Scientist: This 68-residue minibinder covers a surface of strands and flanking loops on bacterial dTDP-4-dehydrorhamnose 3,5-epimerase.

The target is: MIFTETELPGAFIIDVDRMADERGFFARSWCVDEFAAHGILMPPLQANVSSNPRRGTLRGMHYQLAPYEETKLVRCTRGAIYDVIVDLREESPTYGQWLGVELTADSFRMLFVPARFAHGFVTLTDNTDVCYQVSAKYAPGSERGLRWNDPSINIQWPLEPVLISEKDQNHPDFHLLVPSAEGQLSD

The binder starts as: SSSRKAELLKEMEDPDNPNVYYRLIRRKDRDGKYRYFLLRYVKSDDGFTLYLYGKSVSPEEAKEILAQ

A model of the two together, with the target as the first chain:
Amino acid sequence: MIFTETELPGAFIIDVDRMADERGFFARSWCVDEFAAHGILMPPLQANVSSNPRRGTLRGMHYQLAPYEETKLVRCTRGAIYDVIVDLREESPTYGQWLGVELTADSFRMLFVPARFAHGFVTLTDNTDVCYQVSAKYAPGSERGLRWNDPSINIQWPLEPVLISEKDQNHPDFHLLVPSAEGQLSD
Amino acid sequence: SSSRKAELLKEMEDPDNPNVYYRLIRRKDRDGKYRYFLLRYVKSDDGFTLYLYGKSVSPEEAKEILAQ
């Protein structure tokens, strides 16, 4: 696999190394040793699929609180998505910055999402399927969200979403996320 | 949907990556103050803009970018 670190430290674009012949190609798309060599120490524990019949379906922006922080390996297995991550690590030099990647079934491209990132996507085609390999089980009490159209992050979605769940429409703005203990001394 | 337009202030080529561009924009927030964003993008073969990365920048940083 070919690992390209993004502008957000610890997030990787991962491409397959294709071994081609007259039938098509063979490629590794997951390897514990290759991930470990790039410092990925939280291997996926669960795999999920979302099936999205409609172009312009938005899901996100999602993350989980400690101790249930999760990493994700995201791929599009049918159709295409614009996949977005936001760095929520308060100590990071890229805190509050975002990155978007087009993931398509035909490219076989993947995005590795570190712990403490918000993640979401918008579908670019009808009949789009997304596979997620995650490093933590779903923990309903620890699930949190960031508003997809937060004006301070200002994610530049490539189309206007046409379908968003009620839950995903009602996530808080970035400035309302849990403040740092040093910055919040109220009583 | 079209009522709060971003204003384009400057476009620049990435000197190290052909076909990659930067765009400085501003937008009024709810309290009427301007926010500034630096965006990295590519143009697709059919002319659509695809954004790759974005960050908020201070008014001071925006002024420095405009002076380049």

How do they meet?

Colleague: The binder's fourth strand pairs with the target's backbone at Trp98 and Gly100, while its second and third strands reach the target loop around Ser152 and Asn154. All structures and binding outcomes here are computed predictions, not measurements. Each round edits the best binder so far, the reference.

Scientist: Take p.Tyr53Leu, in the fourth strand. The tyrosine lies against the target's Glu7 and Gln97, hydrogen bonding to the latter. What happens?

Colleague: It is predicted to bind better and becomes the reference. Leucine gives up that bond and nestles against the target's Glu7, Leu8 and Leu99. The binder shifts, bringing its Leu50 and Tyr51 onto target Ile13, though Tyr51 loses a bond to target Tyr82. A smaller side chain may let the strand settle more comfortably.

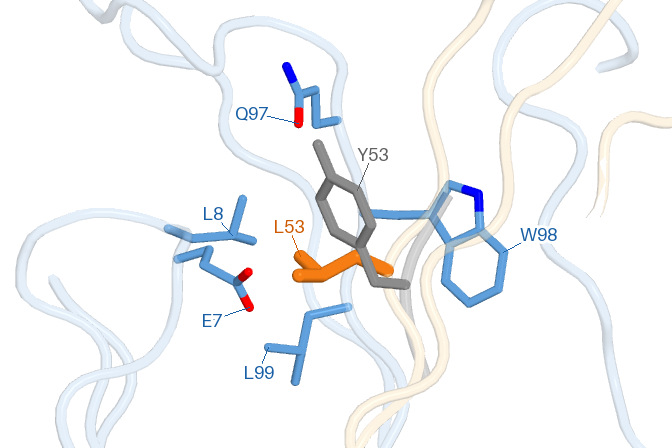
The p.Tyr53Leu edit near target Glu7, Leu8 and Leu99, with the old side chain gray, the new one orange and target residues blue. Here and below, any dashes link polar atoms that lie close in one sampled model; the text follows the consensus of the predictions, so the two can differ.

Scientist: What about p.Leu39Ile with p.Leu50Tyr? These leucines, in the third and fourth strands, touch target Gln156 and Ile13 respectively.

Colleague: Predicted affinity falls sharply, so neither stays. No reliable binding arrangement emerges. The tyrosine ring might crowd its site, but either edit could be responsible.

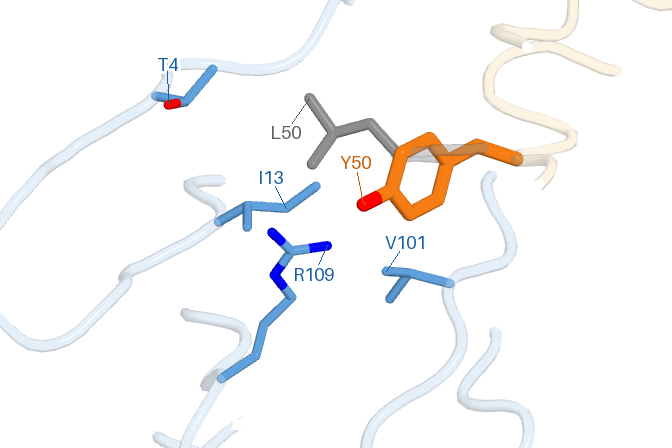
The p.Leu50Tyr edit, overlaid on the reference near target Ile13 and Val101.

Scientist: Next come p.Arg30Ser and p.Leu52Gln. Arg30 sits in a loop without a lasting target contact. Leu52 rests on target Trp98 and pairs its backbone with Gly100.

Colleague: The pair is superior by the score, and both enter the reference. Gln52 keeps those contacts, and also packs against and hydrogen bonds to target Tyr82. Ser30 has no regular partner. An amide meeting a tyrosine is a plausible source of the gain, though the edits aren't separated.

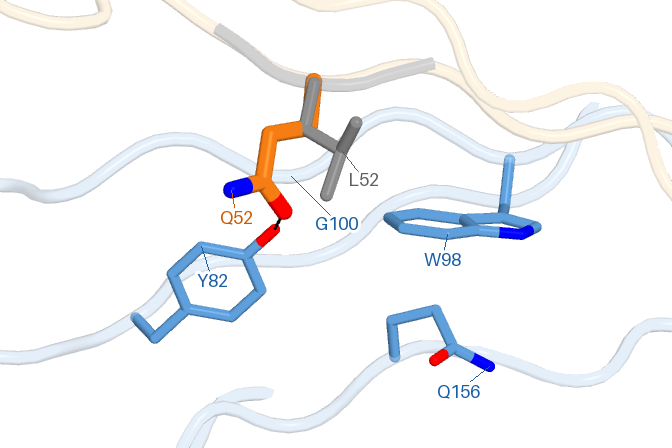
The p.Leu52Gln edit among target Tyr82, Trp98 and Gly100.

Scientist: And p.Ile25Glu, p.Leu53Ile and p.Gly54Tyr? Ile25, in the second strand, grazes target Asn154 and Gln156. Leu53 touches target Glu7, Leu8 and Leu99, and Gly54 pairs with the backbone of target Trp98.

Colleague: This is predicted to bind far worse and is dropped. No dependable placement remains. Replacing glycine with a large ring could obstruct strand pairing, although the new charge or isoleucine's branching might also contribute.

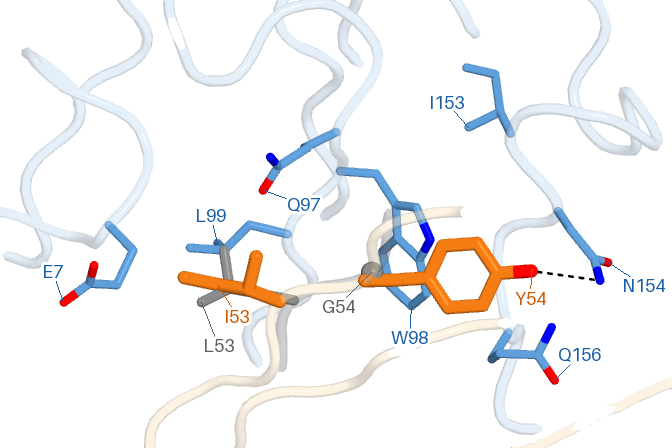
The p.Leu53Ile and p.Gly54Tyr edits near target Gln97, Trp98 and Leu99.

Scientist: How does p.Leu53His fare alone, replacing the leucine against target Glu7, Leu8 and Leu99?

Colleague: Predicted affinity is about level, so the reference stands. Histidine lies against target Glu7 and Gln97, hydrogen bonding to Gln97. That polar contact seems to offset the lost hydrophobic packing. Tyrosine made the same contacts, so histidine's smaller ring may matter.

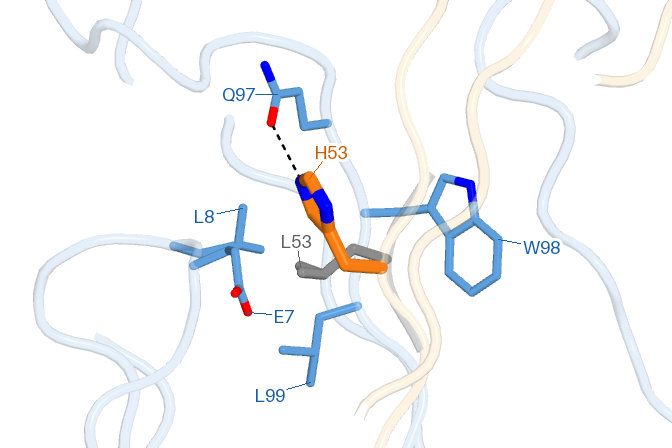
The p.Leu53His edit near target Glu7, Leu8, Gln97 and Leu99.

Scientist: Consider p.Phe37Tyr, p.Gln52Trp and p.Leu53Ile. Phe37, in the third strand, covers target Ser152 and Asn154. Gln52 bonds to target Tyr82, and Leu53 has its leucine neighbors on the target.

Colleague: That variant is far inferior by the score and is set aside. It has no trustworthy pose. Tryptophan removes the amide and adds bulk, while isoleucine branches close to the backbone. Either might disturb the paired strand, and the added hydroxyl at 37 can't be cleared.

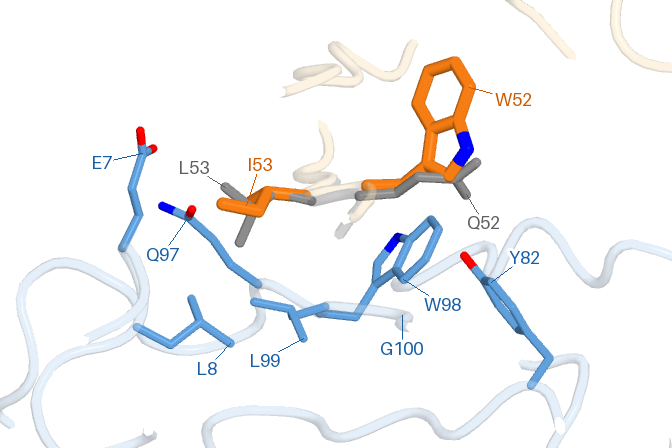
The p.Gln52Trp and p.Leu53Ile edits near target Tyr82, Trp98 and Leu99.

Scientist: What of p.Arg40Glu, p.Gln52Asn and p.Ser56Gln? Arg40, in the third strand, forms a salt bridge with target Glu7. Gln52 reaches target Tyr82, and Ser56, in the fourth strand, brushes target Ser152.

Colleague: Predicted affinity drops steeply, and the reference is unchanged. The complex is too uncertain to read contacts from. Glutamate would presumably repel target Glu7, and the shorter asparagine might not reach Tyr82.

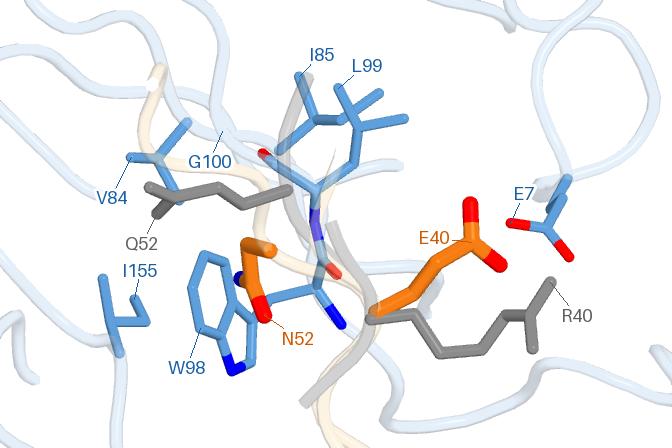
The p.Gln52Asn and p.Arg40Glu edits, overlaid on the reference near target Glu7 and Trp98.

Scientist: Suppose p.Ile25Met accompanies p.Leu53His. Ile25 just skims target Asn154 and Gln156, while Leu53 meets target Glu7, Leu8 and Leu99.

Colleague: It is predicted to bind worse and isn't kept. His53 again bonds to target Gln97, and binder Tyr51 gains a bond to Glu7, but Met25 finds no stable contact. Since histidine alone was neutral, methionine is the likelier cost, perhaps because it supports a strand less well than isoleucine.

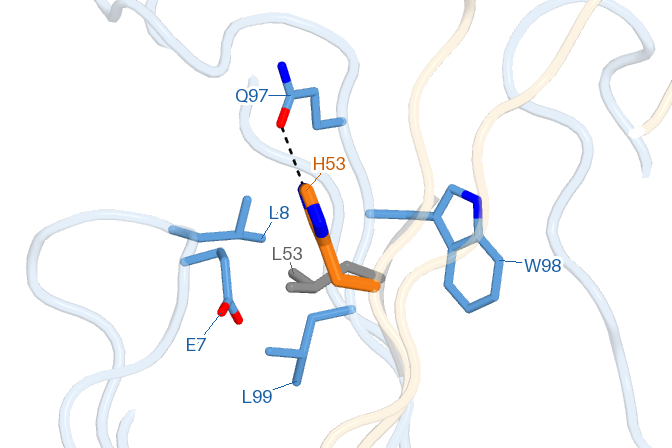
The p.Leu53His edit beside target Glu7, Gln97 and Leu99.

Scientist: Now p.Lys33Gln, p.Leu39Ile and p.Leu53Lys? Lys33, in the third strand, hardly reaches target Asp187. Leu39 touches target Gln156, and Leu53 the patch at target Leu8 and Leu99.

Colleague: The set is inferior by the score, so the reference holds. Gln33 has no steady partner, Ile39 adds target Trp98, and Lys53 bonds to target Gln97. However, the binder shifts: its Leu50, Tyr51 and Gln52 lose packing on target Ile13, Thr6 and Tyr82 respectively. Those losses may outweigh the gains.

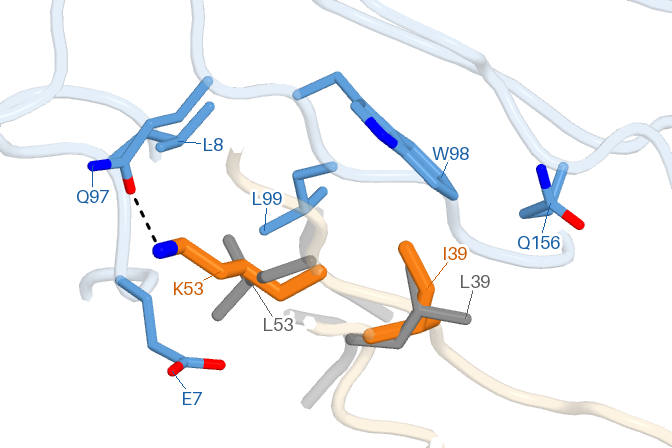
The p.Leu53Lys and p.Leu39Ile edits near target Glu7, Gln97, Trp98 and Gln156.

Scientist: Take p.Arg27His, p.Arg35Trp and p.Arg40Lys. Arg27, in the second strand, hydrogen bonds to target Asn154. Arg35, in the third, lies on target Ser152, and Arg40 pairs with target Glu7.

Colleague: Predicted affinity barely moves, and they aren't adopted. His27 loses the bond, Trp35 still covers target Ser152, and Lys40 preserves the salt bridge. Positive charge may be what counts at 40.

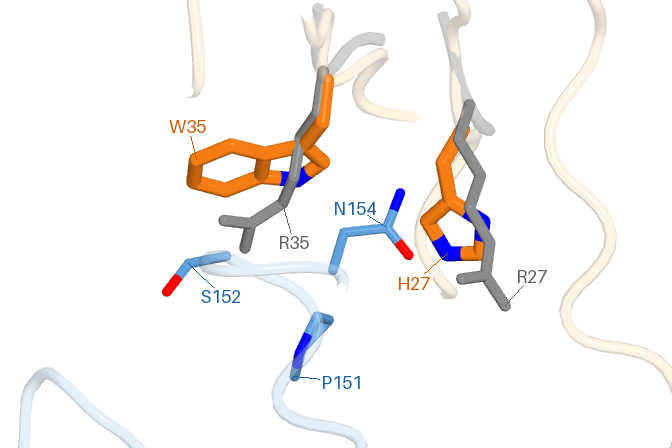
The p.Arg35Trp and p.Arg27His edits beside target Pro151, Ser152 and Asn154.

Scientist: How about p.Tyr51Arg with p.Leu53His? Tyr51 spreads over target Thr6, Ile13, Leu99 and Val101, and Leu53 shares that Leu99.

Colleague: The combination is predicted to bind much worse and is discarded. No convincing pose forms. Histidine was tolerated alone, which implicates arginine: it would put a charge on a largely hydrophobic patch that suits an aromatic ring.

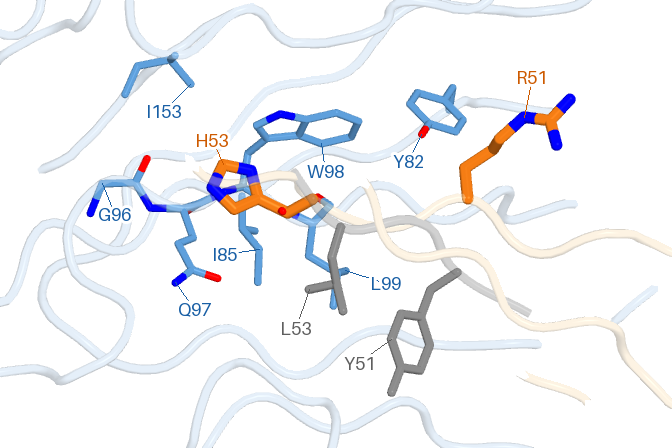
The p.Tyr51Arg and p.Leu53His edits, overlaid on the reference near target Tyr82, Gln97 and Leu99.

Scientist: And p.Ser56Gln by itself, where serine only brushes target Ser152?

Colleague: It is roughly equal by the score, so serine stays. Glutamine makes similarly faint contact, and binder Gln52 loses its packing on target Tyr82. The position looks peripheral, suggesting that the earlier fall came from the edits at 40 or 52.

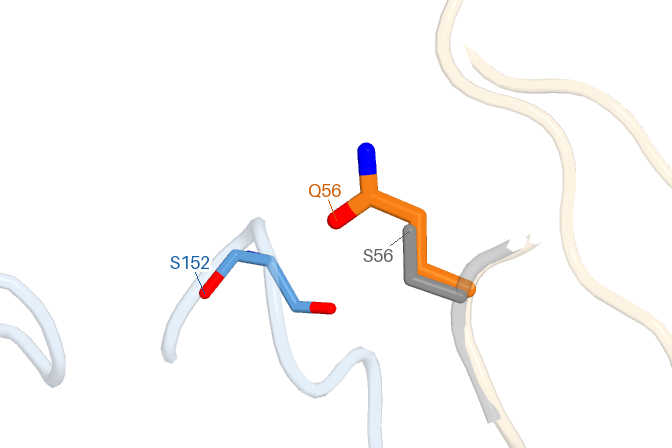
The p.Ser56Gln edit beside target Ser152.

Scientist: What about p.Thr49Ile and p.Leu50Ile? Thr49 is in a loop with no consistent target contact, and Leu50 leans on target Ile13.

Colleague: Predicted affinity falls, and the pair is left behind. Ile49 finds no regular partner, while Ile50 trades target Ile13 for backbone pairing with Glu102. The contacts don't clearly explain the decline, though an exposed hydrophobic loop residue could be a cost.

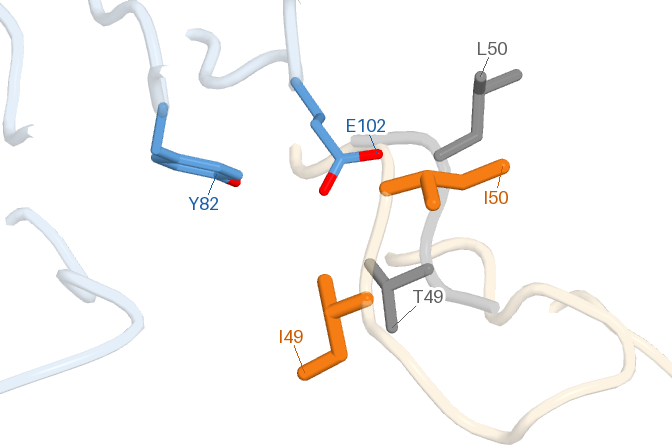
The p.Leu50Ile and p.Thr49Ile edits near target Tyr82 and Glu102, with the earlier binder overlaid.

Scientist: Then p.Leu39Val, p.Leu50Ile and p.Leu53His? The leucines touch target Gln156, Ile13, and the Glu7, Leu8 and Leu99 patch respectively.

Colleague: This is predicted to bind better and becomes the reference. Val39 rests on target Trp98, Ile50 packs and pairs with target Glu102, and His53 bonds to both target Glu7 and Gln97. Binder Tyr51 also bonds to Glu7, while binder Ile25 and Arg27 settle onto target Gln156 and Pro151. Longer strand pairing and a richer polar network may work together, but no single edit can be credited.

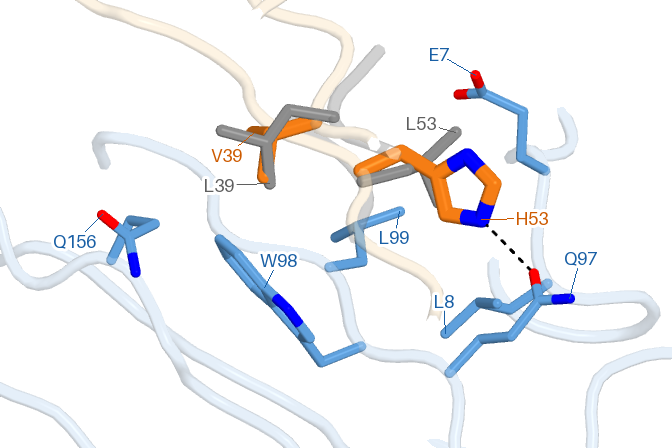
The p.Leu53His and p.Leu39Val edits near target Glu7, Gln97, Trp98 and Gln156.

Scientist: How do p.Arg27Gln and p.Pro59Val fare? Arg27 touches target Pro151 and bonds to Asn154. Pro59, in the helix, has no persistent target contact.

Colleague: Predicted affinity is essentially unchanged, and so is the reference. Gln27 keeps the bond but leaves target Pro151, and Val59 makes no steady contact. Position 27 apparently needs no charge.

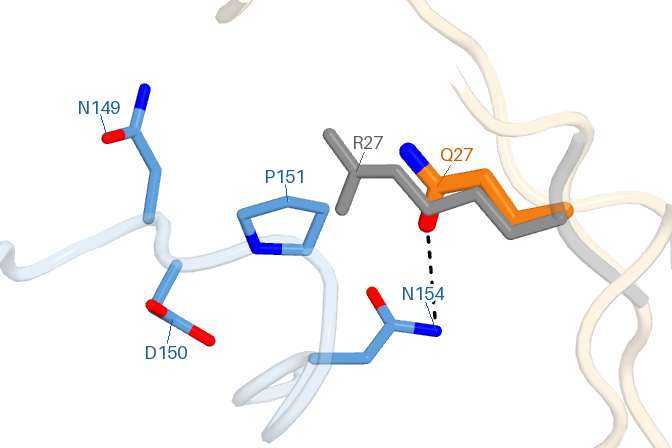
The p.Arg27Gln edit near target Pro151 and Asn154.

Scientist: And p.Gly54Leu with p.Lys55Asn? Gly54 pairs with the backbone of target Trp98, and Lys55 lies along target Gln97.

Colleague: They are far inferior by the score and aren't retained. The binder has no reliable placement. As with tyrosine at 54, added bulk may block the strands' close approach, although shortening Lys55 could also hurt.

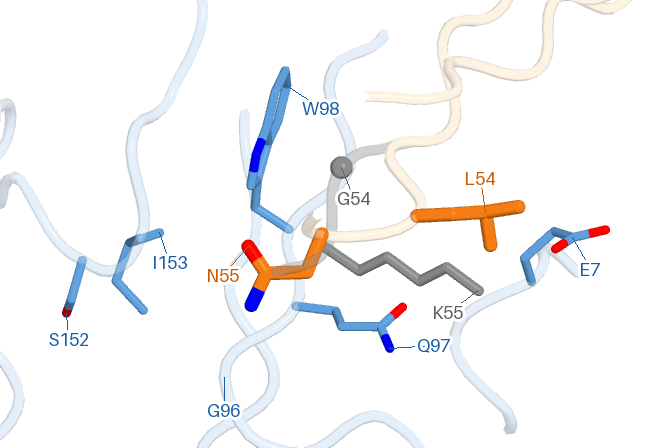
The p.Gly54Leu and p.Lys55Asn edits near target Gln97 and Trp98.

Scientist: Which design comes out best overall?

Colleague: The one carrying p.Arg30Ser, p.Leu39Val, p.Leu50Ile, p.Leu52Gln and p.Tyr53His relative to the start. It is predicted to bind far better, with a confidently modelled interface.

Its sequence is: SSSRKAELLKEMEDPDNPNVYYRLIRRKDSDGKYRYFLVRYVKSDDGFTIYQHGKSVSPEEAKEILAQ

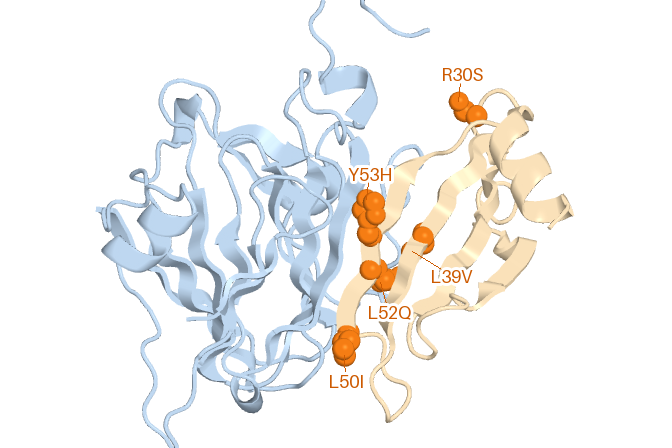
The whole final complex, with the target pale blue, the binder pale orange and side chains differing from the start as orange spheres.

Scientist: So what does this target want from a binder?

Colleague: The predictions favor a strand whose positions 50, 52 and 54 pair with the target's Glu102, Gly100 and Trp98. Along it, they favor an aromatic residue at 51 over target Ile13 and Leu99, glutamine at 52 reaching target Tyr82, leucine or histidine at 53, and glycine at 54. Histidine at 53 does best alongside Val39 and Ile50. A positive residue at 40 complements target Glu7, while binder Ile25 and Phe37 cover the loop from target Ser152 to Gln156. Positions 27, 35 and 56 look more forgiving.

They argue against bulk at 54, charge at 51, an acid at 40 and methionine at 25, and cast doubt on large rings at 50 or 52 and isoleucine at 53. Those warnings all come from combined edits, so each remains an inference.